User: The target is a VapC family toxin from an Actinomycetaceae type II toxin-antitoxin system: MLLYFDTSAIVKLMRDEAETAALHRFMQSEPNIYFTCDLSRTEIGRVAIRQQLDPAIVAQTVGVFDILTLDTETYNQAASLLHPFLRSLDAIHLASALELGSELDGVVTYDDRMREAAHDCGLQVFSPR

The starting nanobody is: EVQLVESGGGVVQPGRSLRLSCAASGFTFSRYRMHWVRQAPGKGLEWIGNIGALGNTNYNPSLKSLVTISRDDSTNTLYLQMNSLRAEDTAIYYCARLPLPLFLPFGLDDYWGKGTLVTVSS

Computed backbone of the complex, before any changes:
Amino acid sequence: MLLYFDTSAIVKLMRDEAETAALHRFMQSEPNIYFTCDLSRTEIGRVAIRQQLDPAIVAQTVGVFDILTLDTETYNQAASLLHPFLRSLDAIHLASALELGSELDGVVTYDDRMREAAHDCGLQVFSPR
Amino acid sequence: EVQLVESGGGVVQPGRSLRLSCAASGFTFSRYRMHWVRQAPGKGLEWIGNIGALGNTNYNPSLKSLVTISRDDSTNTLYLQMNSLRAEDTAIYYCARLPLPLFLPFGLDDYWGKGTLVTVSS
Repeated sequence: MLLYFDTSAIVKLMRDEAETAALHRFMQSEPNIYFTCDLSRTEIGRVAIRQQLDPAIVAQTVGVFDILTLDTETYNQAASLLHPFLRSLDAIHLASALELGSELDGVVTYDDRMREAAHDCGLQVFSPR
Repeated sequence: EVQLVESGGGVVQPGRSLRLSCAASGFTFSRYRMHWVRQAPGKGLEWIGNIGALGNTNYNPSLKSLVTISRDDSTNTLYLQMNSLRAEDTAIYYCARLPLPLFLPFGLDDYWGKGTLVTVSS
């Protein structure tokens, strides 16, 4: 599958949380390609500083994903999403995921607002528990 | 059955270069992200880096200037080029097919080679 991860899902790969085992099994089930966007580099970096994580952990976490670049079109699409409670960072993630087009098989997220917005856009949503 | 077989290890003098190979079989090699990992005597596993199905590479920051990972999908072969070898580079070198970062618990779909020993010694 071709899957887009937001930061709520990615952070479960950086440390052992309640959902990490289920997410781990889901990711190992078949040959998958994982995407995220450049925003995740910043968000992962901020978590790593806050938790004083080893730079090798950060590099390994980033190394799971193919990284989509953000451009003006991505930001404009994010701004136009019709979900009034979707936060700006989640809107950028969703806009980036939508750039993958019909090849995208789903979004992996644990954020309720992101889940709702992705469903309303017709995307399949995974939150392995 | 998935098989990964490392080769190219041996005794090498400090300052020299060495290229390791990993022959893969039993799966569609071109679809998978592949890793190099090493274990020095008496130490834990150290992730060296990986290469994705599209050829993108990621490296352990501490080793980034010393190593290069490449792949040849036509021969199902993963490579590790190591330059300016030092005594601390003495380790067993493994190739691995890992869907997740090494610091997470291993799963049933984690595949490892048996390793090849590199000894950097005068």

Where do they meet?

Expert: The site includes target helices carrying L13, H24 to Q28 and P55 to G63, the adjoining V64, and strand residues I33, F35 and D66. The nanobody's CDR3 lays hydrophobic side chains against the helices, its framework rests near target A59, and CDR1 reaches target P31 and D66. Numbering is sequential along each chain, with no antibody scheme. The structures, and every verdict on binding, are computed rather than measured.

User: What does L108P in CDR3 do?

Expert: Predicted binding is unchanged. The leucine has no lasting contact with the target, and proline only grazes target Q28, so there seems little to gain or lose. The starting design remains the parent sequence, on which the next variant is built.

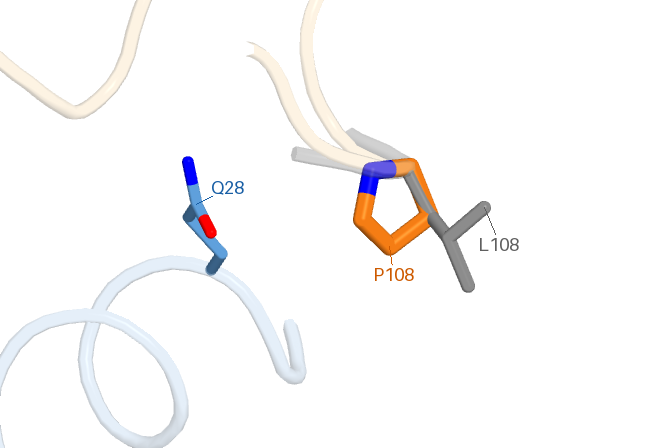
L108P near target Q28, with the old binder overlaid on the new pose, the old side chain gray, the new one orange and target residues blue. The close-ups each come from a single predicted structure, whose polar contacts are dashed; a bond that most other predictions lack is treated as absent in the text.

User: And F106R, in the same loop?

Expert: This variant ranks higher and becomes the parent sequence. Neither side chain makes a steady contact with the target, so the contacts don't explain the gain. Arginine may simply suit an exposed position better than a hydrophobic ring.

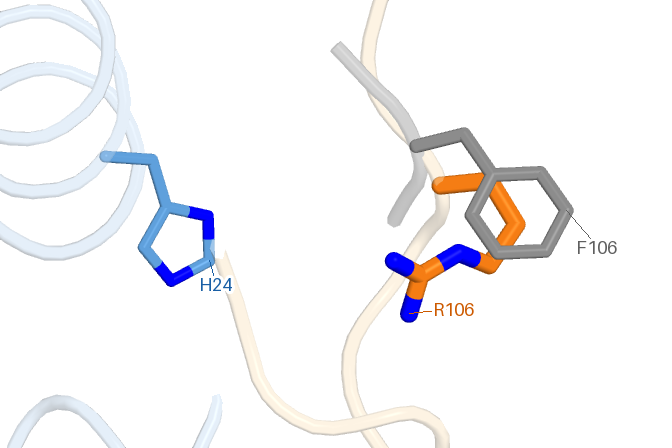
F106R, shown with target H24.

User: How about N58V/F103M, in CDR2 and CDR3?

Expert: The pair is predicted to diminish binding and is dropped. Valine lies against target G63, as asparagine does. Methionine keeps the ring's contacts with target I57 and Q60, adding D54, A56 and a backbone hydrogen bond to Q60. Elsewhere, binder L54 gains target F35, while framework P61 leaves target P55 and A56. The new contacts evidently don't compensate, though neither substitution can be blamed alone.

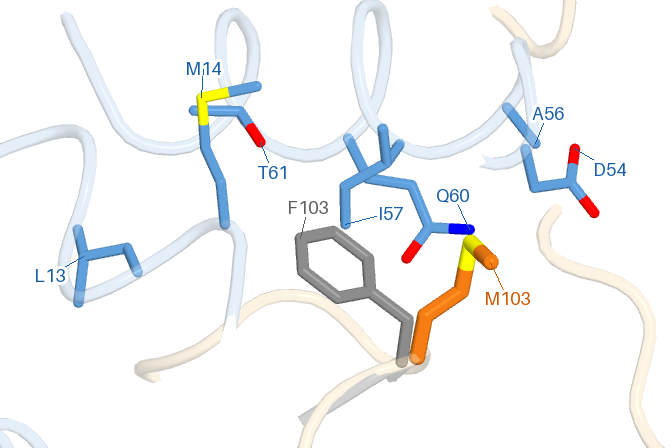
F103M among target D54, A56, I57 and Q60.

User: What happens with G52T/P99L?

Expert: It comes out ahead in the prediction, and both substitutions join the parent sequence. In CDR2, threonine replaces a glycine with no stable contact, resting against target D66 and hydrogen bonding to it. In CDR3, leucine extends proline's contact with target Q28 to H24 and M27.

Binder R33 trades its salt bridge to D66 and its hydrogen bond to the G63 backbone for a bond to the backbone of target V64, and binder L54 meets target F35. A hydroxyl beside the carboxylate and wider coverage of the helix could each help, but their shares can't be separated.

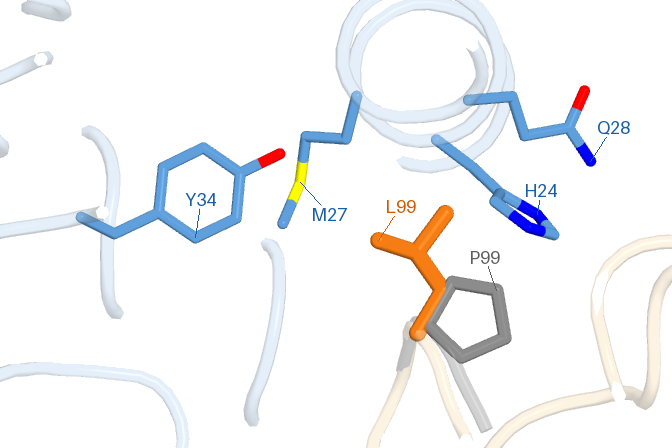
P99L with target H24, M27, Q28 and Y34.

User: What about L102H in CDR3?

Expert: Predicted binding is sharply reduced, so leucine stays. Its backbone hydrogen bonds to target Q60, whereas histidine only brushes I57 and Q60. Binder P61 also loses target A59, and binder F103 loses target M14. Since the lost bond comes from the backbone, the leucine side chain may matter by holding the loop in shape.

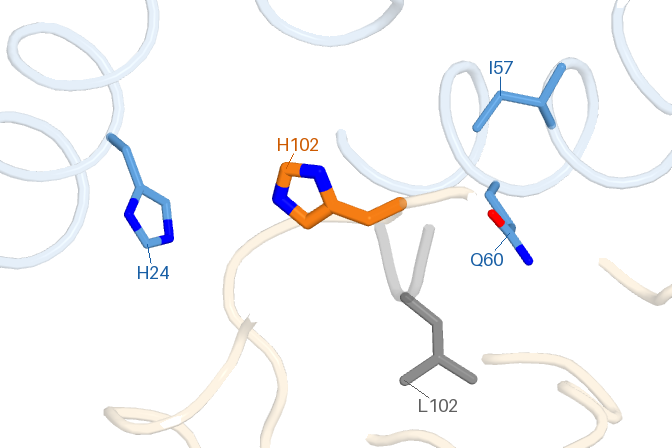
L102H near target H24, I57 and Q60, with the old binder overlaid on the new pose.

User: How does L99V/F103L fare?

Expert: It ranks level with the parent sequence and isn't kept. Valine preserves the contacts with target H24, M27 and Q28. Leucine at 103 gives up target M14 but holds I57 and Q60, adding D54, A56 and a backbone hydrogen bond to Q60. With contacts elsewhere both gained and lost, these CDR3 positions appear to tolerate smaller hydrophobic residues, at least together.

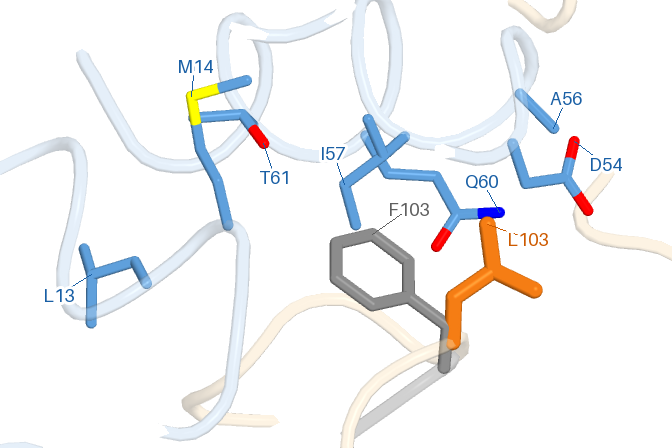
F103L among target M14, D54, A56, I57 and Q60.

User: And L54K in CDR2?

Expert: That is expected to reduce affinity, and it is set aside. Leucine touches target F35 and D66, while lysine retains only D66. A positive charge beside aspartate might look attractive, but no salt bridge appears, and losing the hydrophobic contact with F35 is the likely cost.

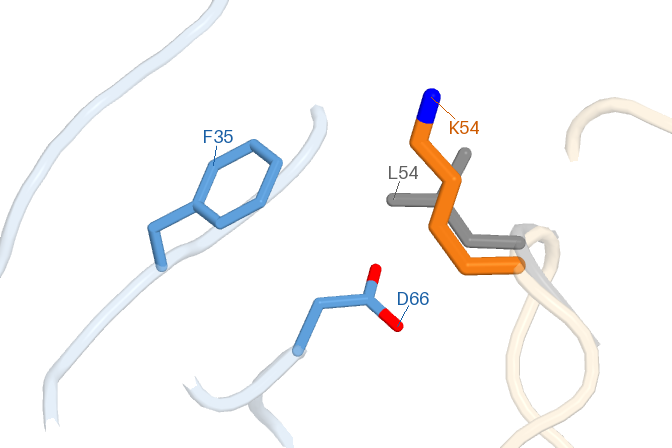
L54K beside target F35 and D66.

User: What does P101L do in CDR3?

Expert: It ranks far lower, so proline is retained. Leucine still meets target Q60 and V64 and even adds L13. However, binder F103 loses its packing against Q60, binder D109 against Q28, and framework P61 against A59. Proline restricts the backbone, and that stiffness may position its neighbors in a way an extra hydrophobic contact cannot replace.

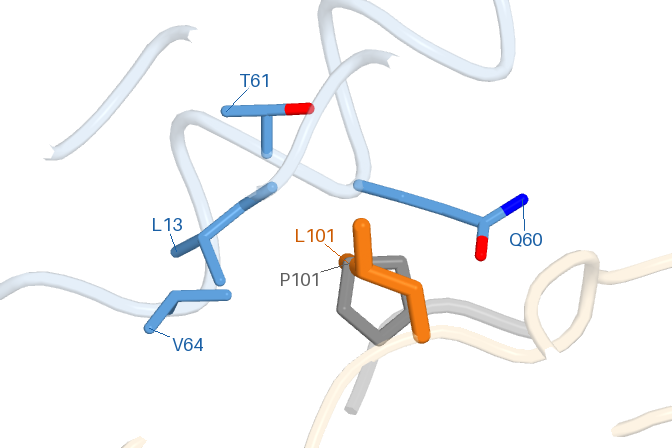
P101L with target L13, Q60, T61 and V64.

User: What about N56D/N58W, both in CDR2?

Expert: This variant falls far behind in the prediction and is discarded. Binder N56 hydrogen bonds to target D66, and aspartate instead puts a negative charge beside that carboxylate. Tryptophan spreads beyond target G63 to R41, V62 and I67, while binder T52, L54 and P61 lose packing against D66, F35 and A59, respectively. Repulsion, crowding or both could be responsible.

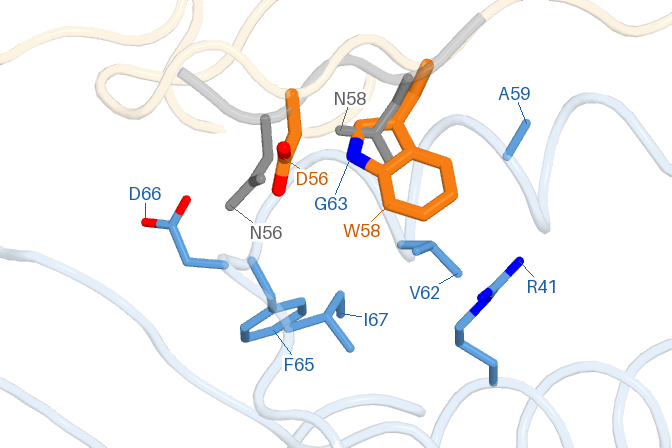
N56D/N58W with target R41, V62, G63, D66 and I67.

User: And F103S/D109G in CDR3?

Expert: Together they are predicted to diminish binding greatly, and neither is kept. Phenylalanine covers target M14, I57 and Q60, whereas serine hardly reaches I57. Glycine gives up aspartate's hydrogen bond and most of its contact with target Q28, and binder P101 comes away from target V64. Both substitutions strip away interacting side chains, so either could account for the drop.

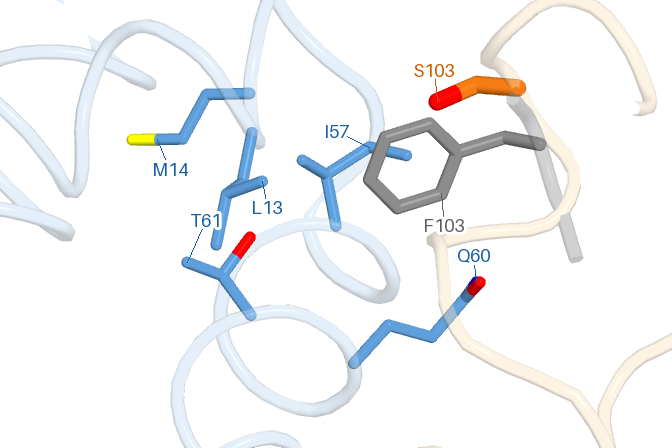
F103S with target M14, I57 and Q60.

User: Does R31Y in CDR1 change anything?

Expert: Predicted binding is about the same, and the parent sequence stands. Arginine lies against target P31, while tyrosine finds no steady partner. That suggests this contact contributes little.

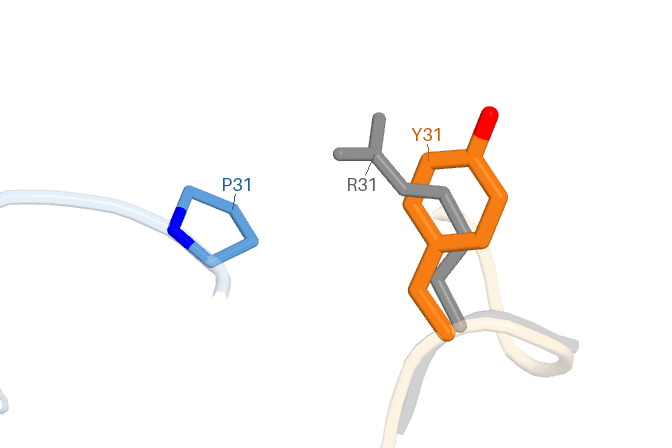
R31Y near target P31.

User: What is the result for T52F/L102H?

Expert: It ranks far lower and is not carried forward. The prediction cannot place this binder reliably, so there are no new contacts to interpret. Phenylalanine removes the hydroxyl that bonds to target D66, but L102H alone already causes a large drop and loses the backbone bond to target Q60. The effect of T52F itself is unknown.

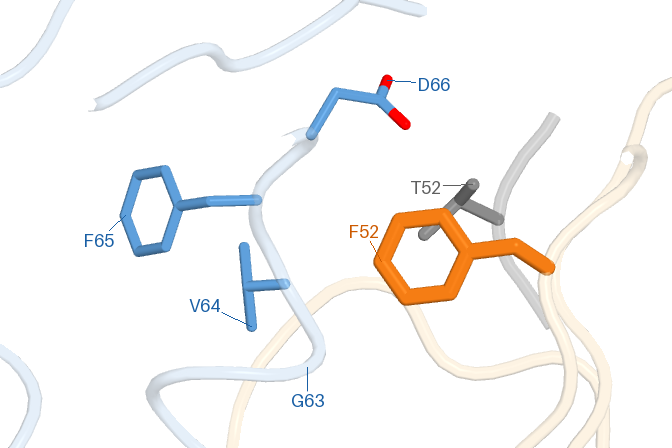
T52F with target G63, V64, F65 and D66.

User: How does N58A in CDR2 compare?

Expert: It is predicted to boost binding and enters the parent sequence. Asparagine sits against target G63, while alanine only skims A59 and G63. Binder L54 gains target I33, L99 gains P31 and L100 gains Q28. In exchange, binder R33 loses its hydrogen bond to V64, L99 leaves M27 and P101 leaves Q60. A small side chain may let the binder settle more favorably, which would fit the lower ranks of the pairs containing valine or tryptophan here.

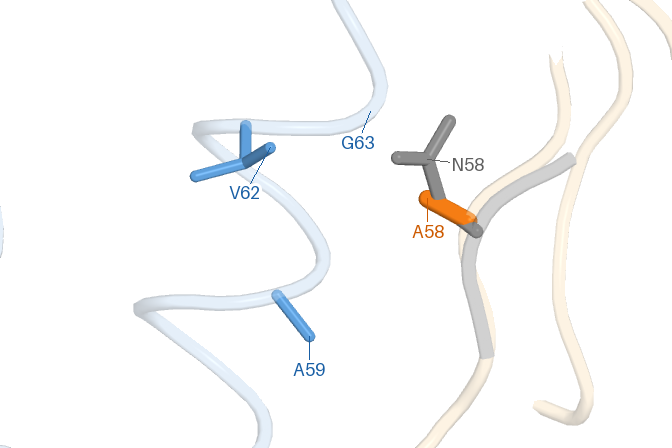
N58A beside target A59, V62 and G63.

User: What about P101Y?

Expert: Predicted binding is reduced, so proline stays. Tyrosine keeps target V64, adds Q60 and hydrogen bonds to H24. Its neighbors lose out, with binder L100 leaving target H24 and Q28 and binder L99 leaving P31. As with leucine here, a larger residue seems to gain contacts at the expense of the loop's arrangement.

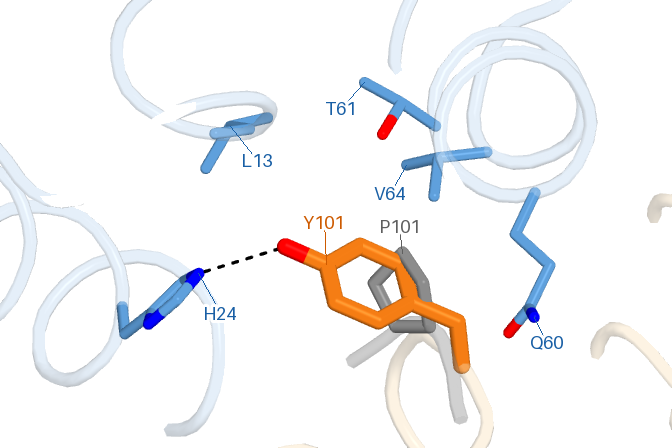
P101Y with target H24, Q60 and V64.

User: And R31Y on the current parent sequence?

Expert: It makes no real difference to the ranking and isn't adopted. This time arginine scarcely reaches target P31 and tyrosine rests against it. The contact shifts the opposite way with the same result, supporting the idea that it matters little.

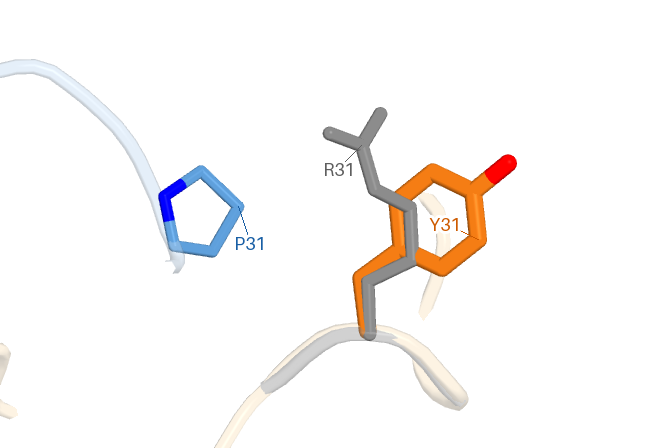
R31Y, shown with target P31.

User: What does L100S in CDR3 do?

Expert: It comes out behind in the prediction, and leucine is retained. Leucine spans target H24, M27 and Q28, while serine offers just a hydrogen bond to H24. The backbone of binder P105 also bonds to H24, but these polar gains apparently don't replace hydrophobic coverage of the helix.

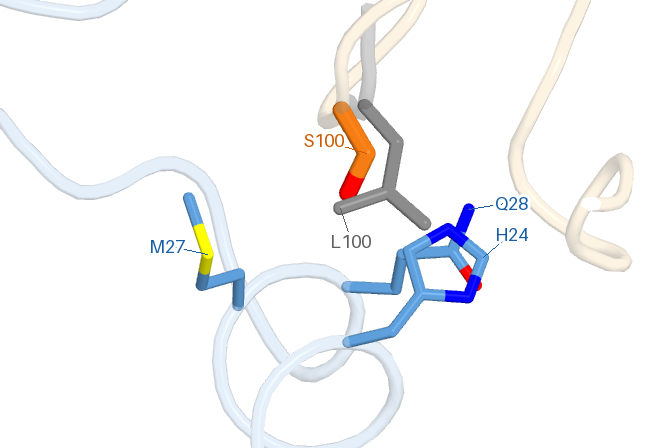
L100S beside target H24, M27 and Q28.

User: How about G107S, further along CDR3?

Expert: Expected affinity is unchanged, so glycine stays. Serine turns a glancing contact with target Q28 into a fuller one. Binder P101 regains target Q60 while binder L99 loses P31, and these shifts may cancel out.

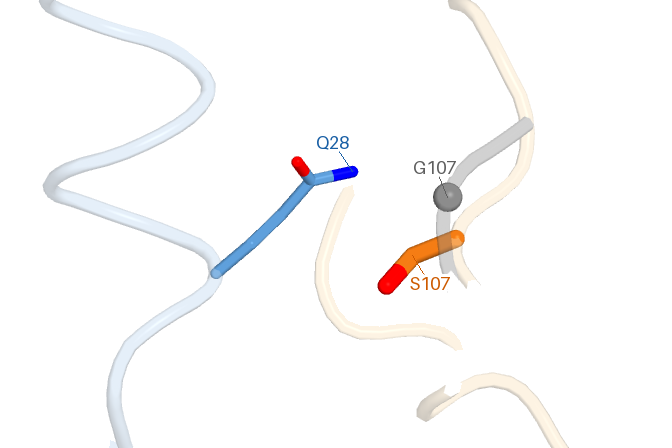
G107S next to target Q28.

User: And F103Y/G107S?

Expert: The pair ranks about even with the parent sequence, which stands. Tyrosine preserves the contacts with target I57 and Q60, touches L13, and hydrogen bonds to T61 and the L13 backbone. Serine hydrogen bonds to target Q28. The new bonds may only repay the cost of taking those hydroxyls out of water.

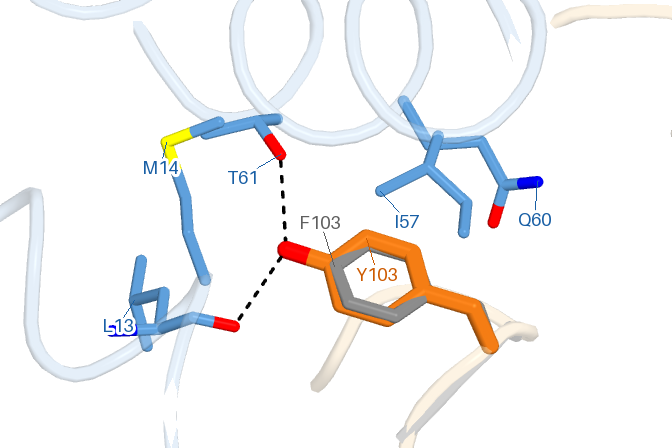
F103Y among target L13, I57, Q60 and T61.

User: Which design ranks best overall?

Expert: The one carrying G52T/N58A/P99L/F106R, which ranks far above the start and has a confidently predicted interface.

Its sequence is: EVQLVESGGGVVQPGRSLRLSCAASGFTFSRYRMHWVRQAPGKGLEWIGNITALGNTAYNPSLKSLVTISRDDSTNTLYLQMNSLRAEDTAIYYCARLLLPLFLPRGLDDYWGKGTLVTVSS

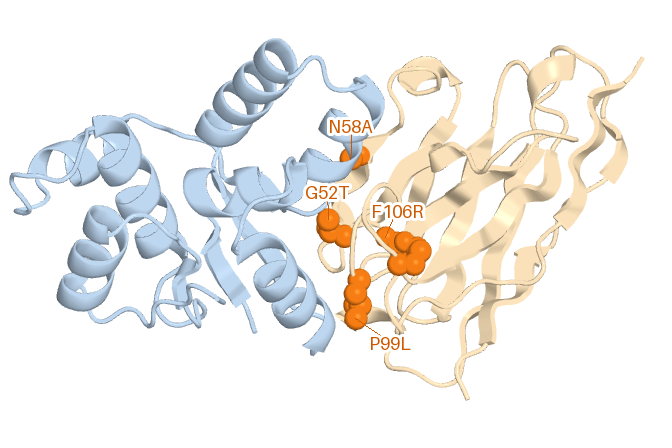
The final complex, with the target pale blue, the binder pale orange and side chains that differ from the start as orange spheres.

User: What does this target want from a binder?

Expert: The predictions favor a hydrophobic CDR3 across the target's helices. Binder L99 and L100 cover the stretch from target H24 to P31, and F103 covers target I57 and Q60. Valine at 99 and leucine or tyrosine at 103 are tolerated in the combinations tried. Binder P101 and L102 are best preserved, probably because they shape the loop and its backbone bond to Q60.

In CDR2, they favor neutral hydrogen bond donors, T52 and N56, around target D66, with hydrophobic L54 against target I33 and F35 and a small residue at 58. Arginine is preferred to phenylalanine at binder position 106 despite having no steady contact, while the substitutions tried at 31, 107 and 108 make little difference.

They disfavor lysine at 54, serine at 100, larger residues at 101 and histidine at 102. Paired substitutions also caution against a negative charge beside target D66, bulk at 58, and trimming 103 and 109 together. Extra contacts are a poor guide here when they come at the expense of neighboring residues.